# Mutating a minibinder against CbiX

The target was CbiX, a bacterial cobalamin biosynthesis protein, in a sequence that may represent just one domain. Its binding site combined hydrophobic helix surfaces, glycine-containing loops and several charged side chains.

Target sequence: MHATILFGHGSRDPAWRKPIDSVAESMRQLSPGSCVRCAFLEITTPDLNSVTAELVATEIKQITIVPMFLGVGRHAREDLPILLNDLRNTYPAVEFILRPSVGEDPRVIEMLAKLSLSEL

Starting minibinder, 64 residues: SDEAYRRLRAEMQSDLDYLRNNGGDSPEDQAEMKRLKALIRILDVAKARGNEELISIIAHFYPS

This is the structural model for those sequences.
């Protein structure tokens, strides 16, 4: 059994998670029955550890993490490998797959460029 | 807002400067520097055109 975690940064504004939630909903519509969760690095709940614990409790054996970051930044570059290592040690029977961040896909950068040039 | 744009741009520039000053020569680091430069240009165009919605979207996906 497989699950995907969309991993965002987090914000004091509870409405800031909405774009990430929208991606999760779109994934469920494109692939009915898919298990998609959102988790956040800081401030916003739930965090990565709590979402992972819930998924493992439902006997998920493979978790793919998709960092929803346009830039990795110094903090995310340093923090995510540590978090992932801790998860692998805590849940050795689960296969954790870390995908490149969405900003590393040149199609995402091209889309943002086109949007910035669009009519309002 | 103007404050949101300035803060986000400063964070992107700081990340770019960090890469320039702390190694920056690997193919992976060069690719990240290219992405940061592109994001800064995109943000500047969005600001110049008054596209506050796009600035907000970019901020949601850029780590602080």
């Amino acid at each position: 059994m497989h699950a995907t975690i969309l991993f965002g940064h987090g914000s004091r504004d509870p409405a800031w998670r909405k774009p990430i939630d929208s991606v999760a909903e779109s994934m469920r519509q494109l692939s009915p029955g898919s298990c998609v969760r959102c988790a956040f690095l800081e401030i916003t709940t739930p965090d990565l550890n709590s979402v992972t614990a819930e998924l493992v409790a439902t006997e998920i054996k493979q978790i793919t993490i998709v960092p929803m970051f346009l830039g990795v930044g110094r903090h995310a570059r340093e923090d995510l490998p540590i978090l992932l290592n801790d998860l692998r040690n805590t849940y050795p029977a689960v296969e954790f797959i870390l995908r490149p961040s969405v900003g590393e896909d040149p199609r995402v950068i091209e889309m943002l460029a086109k949007l910035s040039l669009s009519e309002l | 807002s103007d404050e949101a744009y300035r803060r986000l741009r400063a964070e992107m520039q700081s990340d770019l400067d960090y890469l320039r000053n702390n190694g920056g020569d690997s193919p992976e680091d060069q690719a990240e520097m290219k992405r940061l430069k592109a994001l800064i240009r995109i943000l500047d165009v969005a600001k110049a055109r008054g596209n506050e919605e796009l600035i907000s979207i970019i901020a949601h996906f850029y780590p602080s």

All structures and outcomes here were predicted by a model, not measured, so real binding may differ.

Initially, binder helix 1 lay beside target Arg74, while helix 2 ran along target Ile109 to Leu117. Helix 3 and the tail covered the region around target Trp16 and Leu70. Each step mutated the baseline, meaning the best binder so far.

## Step 1: p.Ile58Met

Predicted affinity increased with p.Ile58Met, which entered the baseline. Both side chains at this helix 3 position rested against target Leu70. Unbranched, flexible methionine may have fitted that hydrophobic surface more comfortably, although the contacts alone did not explain the gain.

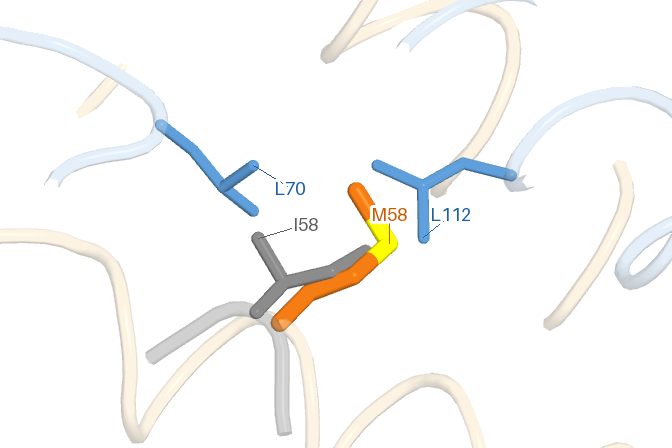
The p.Ile58Met site, with the old side chain gray, the new one orange, and target Leu70 and Leu112 blue. Throughout, dashed lines are the polar contacts of just the one model drawn; some don't hold up in repeat predictions, and the text doesn't count them.

## Step 2: p.Leu54Tyr

The mutation p.Leu54Tyr was predicted to be severely damaging and was discarded. In helix 3, leucine had nestled against target Leu115 and Ser116. With tyrosine, the binder could not be placed reliably, suggesting too little room for a rigid aromatic ring.

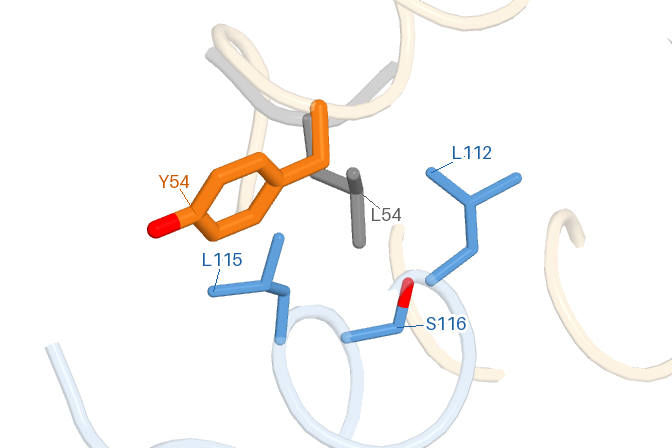
Mutation p.Leu54Tyr beside target Leu112, Leu115 and Ser116.

## Step 3: p.Asp15Glu and p.Ile42Val

Together, p.Asp15Glu and p.Ile42Val sharply decreased predicted affinity, so the baseline stood. Binder Asp15 in helix 1 had formed a salt bridge with target Arg74, and Ile42 in helix 2 had contacted target Leu112 and Ala113. No convincing complex emerged. The smaller valine may have left a cavity, but its effect was not isolated.

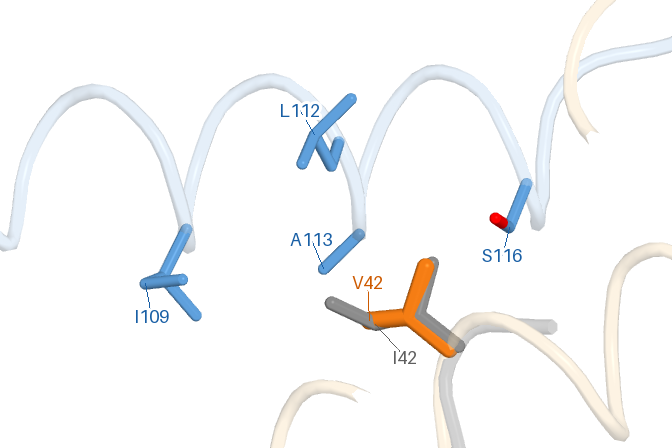
Mutation p.Ile42Val among target Ile109, Leu112, Ala113 and Ser116.

## Step 4: p.His60Phe

Predicted affinity decreased with p.His60Phe, and histidine stayed. From helix 3, phenylalanine retained the contacts with target Trp16 and Pro19 and added Arg17 and Ile20. However, binder Phe61 lost target Ile20, so the adjacent rings may have competed for space.

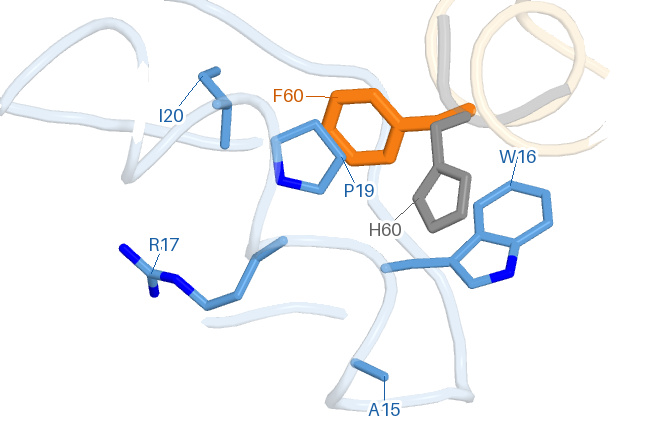
Mutation p.His60Phe with target Trp16, Arg17, Pro19 and Ile20.

## Step 5: p.Ser14Lys and p.Asp15Glu

The helix 1 pair p.Ser14Lys and p.Asp15Glu was predicted to be damaging and was dropped. Serine had grazed target Arg74, whereas lysine found no stable partner. Glutamate gave up aspartate's salt bridge, only brushing target Gly73, Arg74 and Arg77. Added positive charge near these arginines may have contributed.

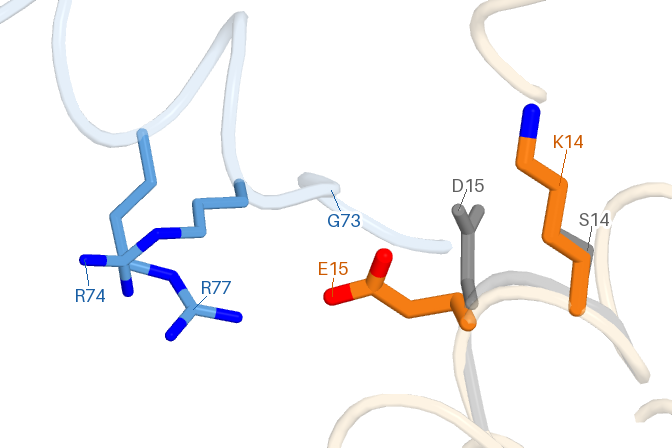
Mutations p.Ser14Lys and p.Asp15Glu near target Gly73, Arg74 and Arg77.

## Step 6: p.Glu11Tyr, p.Asp15Glu and p.Ser64Gln

Combining p.Glu11Tyr, p.Asp15Glu and p.Ser64Gln decreased predicted affinity, leaving the baseline unchanged. Position 11 in helix 1 stayed off the interface. Binder Glu15 bridged to target Arg74 and Arg77, and terminal residue 64 exchanged a faint contact with target His9 for packing against Ser11 and Trp16.

Meanwhile, binder Phe61 traded target Pro19 for Phe69, which binder Pro63 lost. These mixed changes offered no clear explanation.

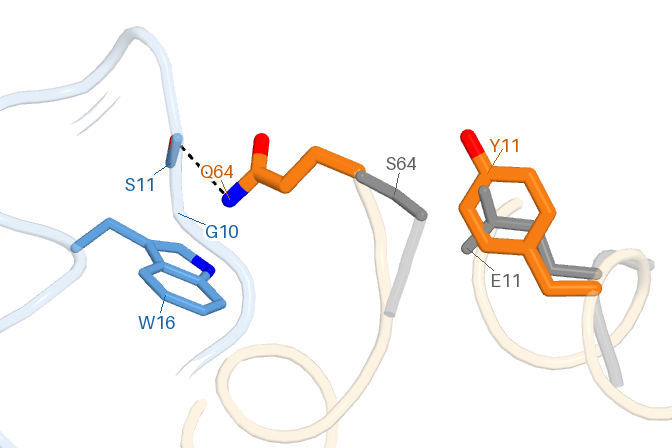
Mutations p.Ser64Gln and p.Glu11Tyr, shown with target Gly10, Ser11 and Trp16.

## Step 7: p.Leu39Lys and p.Ile42Thr

Predicted affinity fell steeply with p.Leu39Lys and p.Ile42Thr, and neither was kept. The original helix 2 residues had covered target Leu70, Ile109, Leu112 and Ala113. The variant had no dependable docking arrangement, plausibly because burying a charge and a hydroxyl against nonpolar side chains is costly.

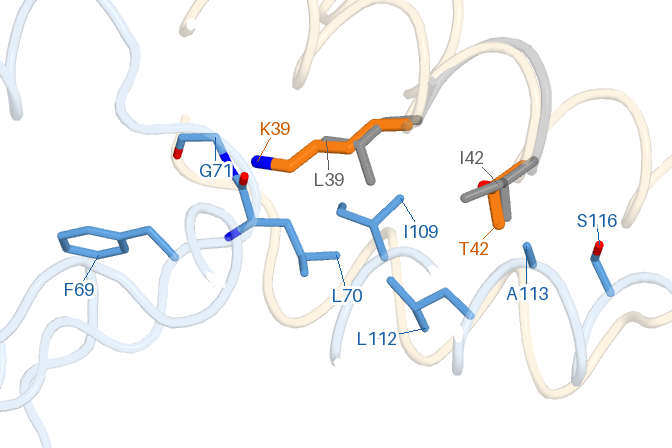
Mutations p.Leu39Lys and p.Ile42Thr, overlaid on the earlier design's pose, with target Leu70, Ile109, Leu112 and Ala113.

## Step 8: p.Val45Thr, p.Tyr62Phe and p.Ser64Gln

The combination of p.Val45Thr, p.Tyr62Phe and p.Ser64Gln was predicted to be advantageous and became the baseline. In helix 2, threonine kept valine's contact with target Ser116 and added Leu117. In the tail, tyrosine had by now touched only target Gly71, while the less polar phenylalanine also reached Leu70. Binder Gln64 again met target Ser11 and Trp16.

Binder Phe61 and Pro63 shifted contacts as in step 6, and binder Asp15 lost its salt bridge. Better packing may have outweighed those losses, though no single mutation could be credited.

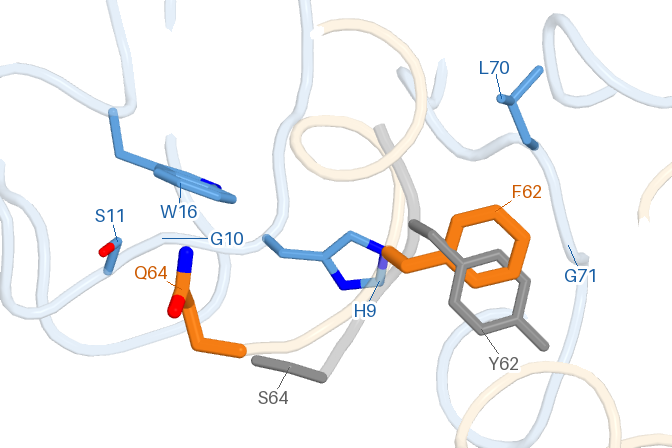
Mutations p.Tyr62Phe and p.Ser64Gln with target Ser11, Trp16, Leu70 and Gly71.

## Step 9: p.Arg35Leu and p.Ile42Met

A large decrease in predicted affinity ruled out p.Arg35Leu with p.Ile42Met. This helix 2 pair removed the arginine that formed a salt bridge with target Glu104 and reshaped the side chain facing target Leu112 and Ala113. The binder's placement became uncertain, and either change could have been responsible.

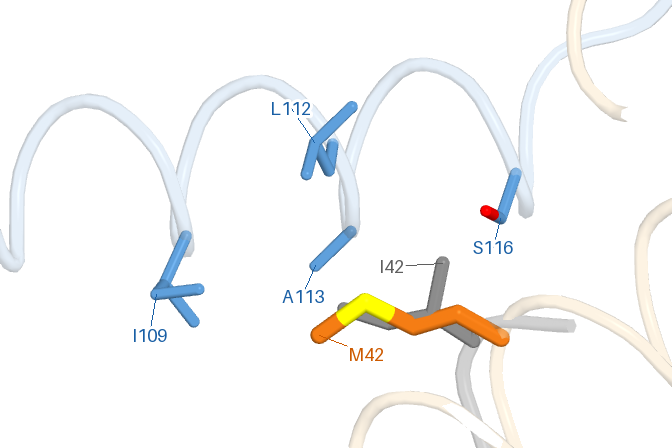
Mutation p.Ile42Met beside target Ile109, Leu112, Ala113 and Ser116.

## Step 10: p.Leu19Arg, p.Asp29Glu and p.Met58Arg

The set p.Leu19Arg, p.Asp29Glu and p.Met58Arg was predicted to be highly damaging and went no further. Target Arg77 had lightly touched binder Leu19 in helix 1 and paired with Asp29 in helix 2, while target Leu70 had supported binder Met58. No reliable complex was obtained, perhaps because one new arginine faced a like charge and the other a hydrophobic patch.

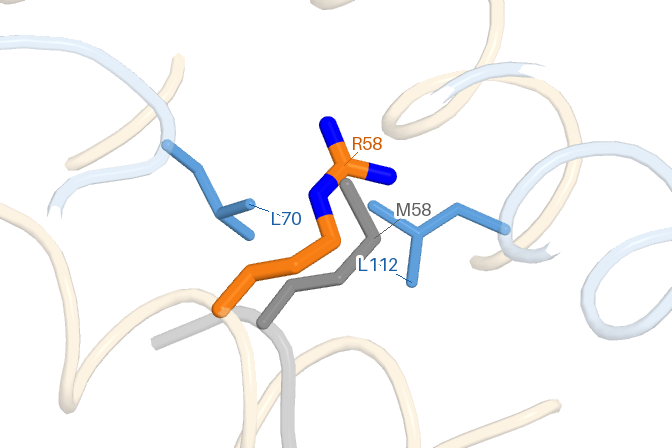
Mutation p.Met58Arg next to target Leu70 and Leu112.

## Step 11: p.Leu39Met and p.Ala59Val

With p.Leu39Met and p.Ala59Val, predicted affinity decreased greatly, and the baseline held. Binder Leu39 had sat against target Leu70 and Ile109, and Ala59 in helix 3 against target Trp16. Both replacements were hydrophobic, yet the model found no trustworthy binding mode, suggesting that shape mattered at one or both positions.

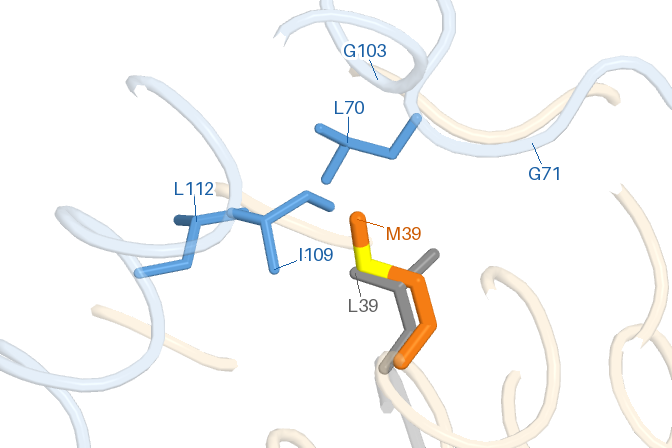
Mutation p.Leu39Met among target Leu70, Gly103, Ile109 and Leu112.

## Step 12: p.Ala46Gly and p.His60Tyr

Pairing p.Ala46Gly with p.His60Tyr was predicted to be strongly damaging, so both were dropped. Binder residue 46 still skimmed target Ser116, and residue 60 still met target Trp16 and Pro19. Binder Thr45 lost target Leu117, while binder Phe61 gained target Pro19.

Such small shifts hardly explained the loss. Glycine may have destabilized helix 2, and a larger ring at position 60 had already fared poorly.

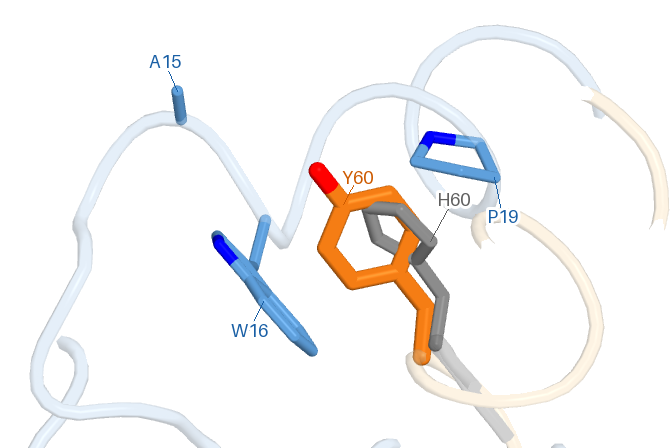
Mutation p.His60Tyr alongside target Ala15, Trp16 and Pro19.

## Step 13: p.Glu32Trp and p.Phe61Met

Predicted affinity decreased sharply with p.Glu32Trp and p.Phe61Met, which were rejected. In helix 2, tryptophan spread across target Leu70 to Val72, Gly103 and Glu104, but lost glutamate's hydrogen bond to the Val72 backbone. In helix 3, methionine kept target Met68 and Leu70, including the backbone hydrogen bond to Leu70, but lost Ile20 and Phe69.

Binder Ala59 also left target Trp16, while binder Asp15 gained hydrogen bonds to the target backbone at Val72 and Gly73. The new contacts apparently could not compensate for those surrendered.

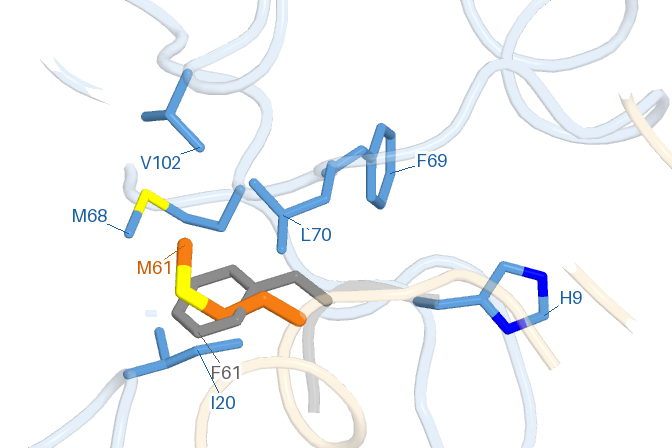
Mutation p.Phe61Met with target Ile20, Met68, Phe69 and Leu70.

## Step 14: p.Asp15Glu and p.Ile57Phe

Introducing p.Asp15Glu with p.Ile57Phe increased predicted affinity, and both were carried forward. Neither position had engaged the target consistently in the baseline. The longer glutamate reached target Gly73 and formed salt bridges with Arg74 and Arg77, while Phe57 in helix 3 brushed target Pro19 and Leu112.

Charge pairing plausibly helped, but Glu15 had also appeared in three rejected binders, so any benefit may have depended on context.

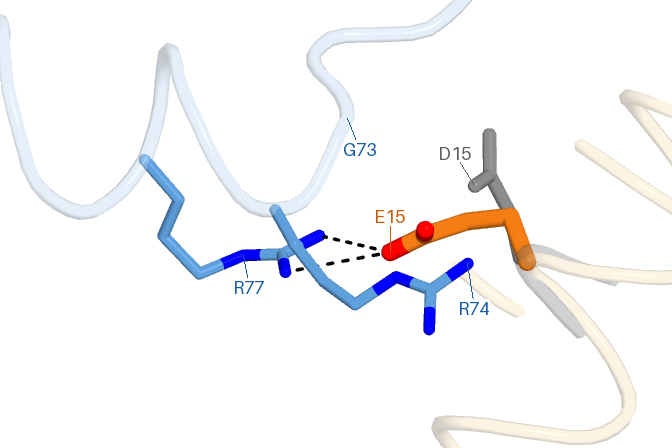
Mutation p.Asp15Glu near target Gly73, Arg74 and Arg77.

## Step 15: p.Ser14Asp and p.Phe57Lys

The mutations p.Ser14Asp and p.Phe57Lys were predicted to be very damaging together and were not retained. Serine's hydrogen bond to target Arg74, present in this baseline, disappeared along with phenylalanine's light contacts. Binder Gln64 also lost a hydrogen bond to target Ser11. Neither new residue found a lasting partner, so a nearby arginine did not guarantee aspartate a salt bridge.

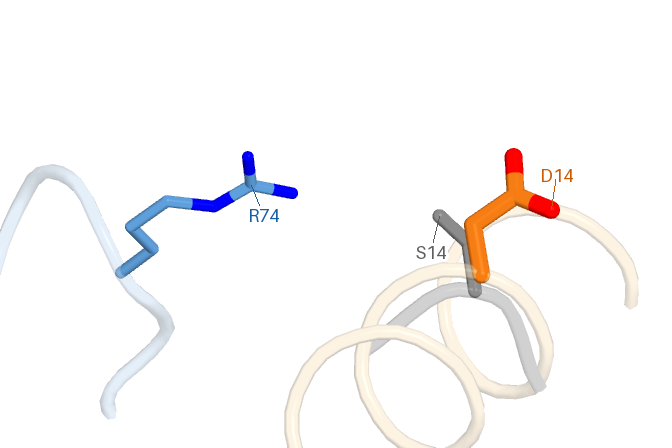
Mutation p.Ser14Asp beside target Arg74.

## Step 16: p.Glu28Ala and p.Gln30Arg

The pair p.Glu28Ala and p.Gln30Arg was predicted to be tolerated, with essentially no change, and the baseline was kept. Both helix 2 positions lacked persistent target contacts before and after, which probably explained their indifference to altered charge.

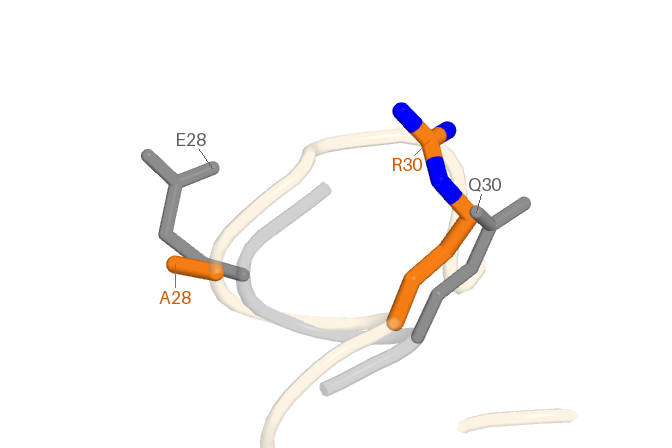
Mutations p.Glu28Ala and p.Gln30Arg, with no target residue close enough to draw.

## Step 17: p.Arg35Ile and p.Leu43Asn

Predicted affinity increased with p.Arg35Ile and p.Leu43Asn, both in helix 2, and they joined the baseline. Arginine had leaned on target Glu104, and isoleucine contacted Gly103 as well. Binder position 43 stayed off the interface. Elsewhere, binder Met58 gained target Leu112, and binder Phe61 regained target Pro19.

A compact side chain at position 35 may have improved seating. The similar leucine had fared badly in step 9, but alongside a mutation of binder Ile42.

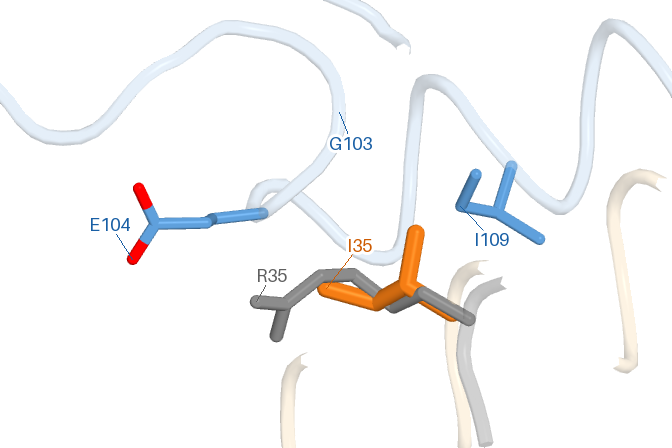
Mutation p.Arg35Ile with target Gly103, Glu104 and Ile109.

## The resulting design and what the predictions favor

The step 17 design was the best overall, with a confidently modelled interface and a large predicted improvement over the start. It carried p.Asp15Glu, p.Arg35Ile, p.Leu43Asn, p.Val45Thr, p.Ile57Phe, p.Ile58Met, p.Tyr62Phe and p.Ser64Gln.

Final sequence: SDEAYRRLRAEMQSELDYLRNNGGDSPEDQAEMKILKALIRINDTAKARGNEELISFMAHFFPQ

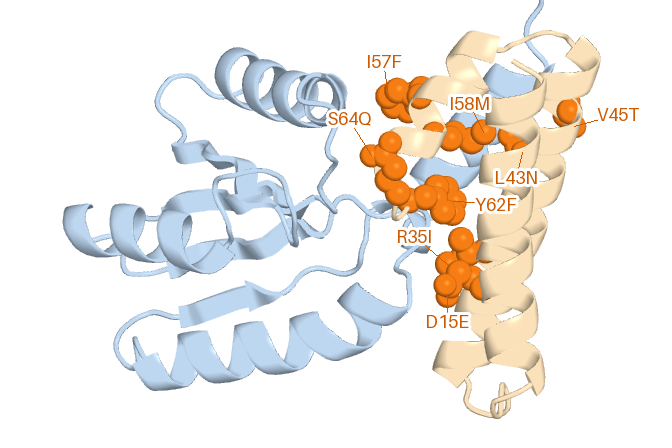
The final complex, with the target pale blue, the binder pale orange, and side chains that differ from the start as orange spheres.

The predictions favored closely fitted aliphatic side chains at the centre: binder Leu39, Ile42, Leu54 and Met58 against target Leu70 and the helix spanning Ile109 to Ser116. Aromatic binder residues Phe61 and Phe62 covered the target's Leu70 loop, with Phe61 adding backbone hydrogen bonds. Beside target Trp16, the preferred binders kept a small Ala59 and His60.

Around the edges, the favored design placed acidic Glu15 and Glu32 against target Arg77, compact Ile35 against target Gly103 and Glu104, Thr45 against target Ser116 and Leu117, and hydrogen-bonding Gln64 against target Ser11. Of the retained mutations, only p.Ile58Met was tested alone.

The predictions argued against larger rings at binder positions 54 and 60. With less certainty, because those mutations came in groups, they also discouraged replacing binder Ile42 or Phe61, introducing glycine into helix 2, and putting positive charge at the hydrophobic positions 39, 57 and 58.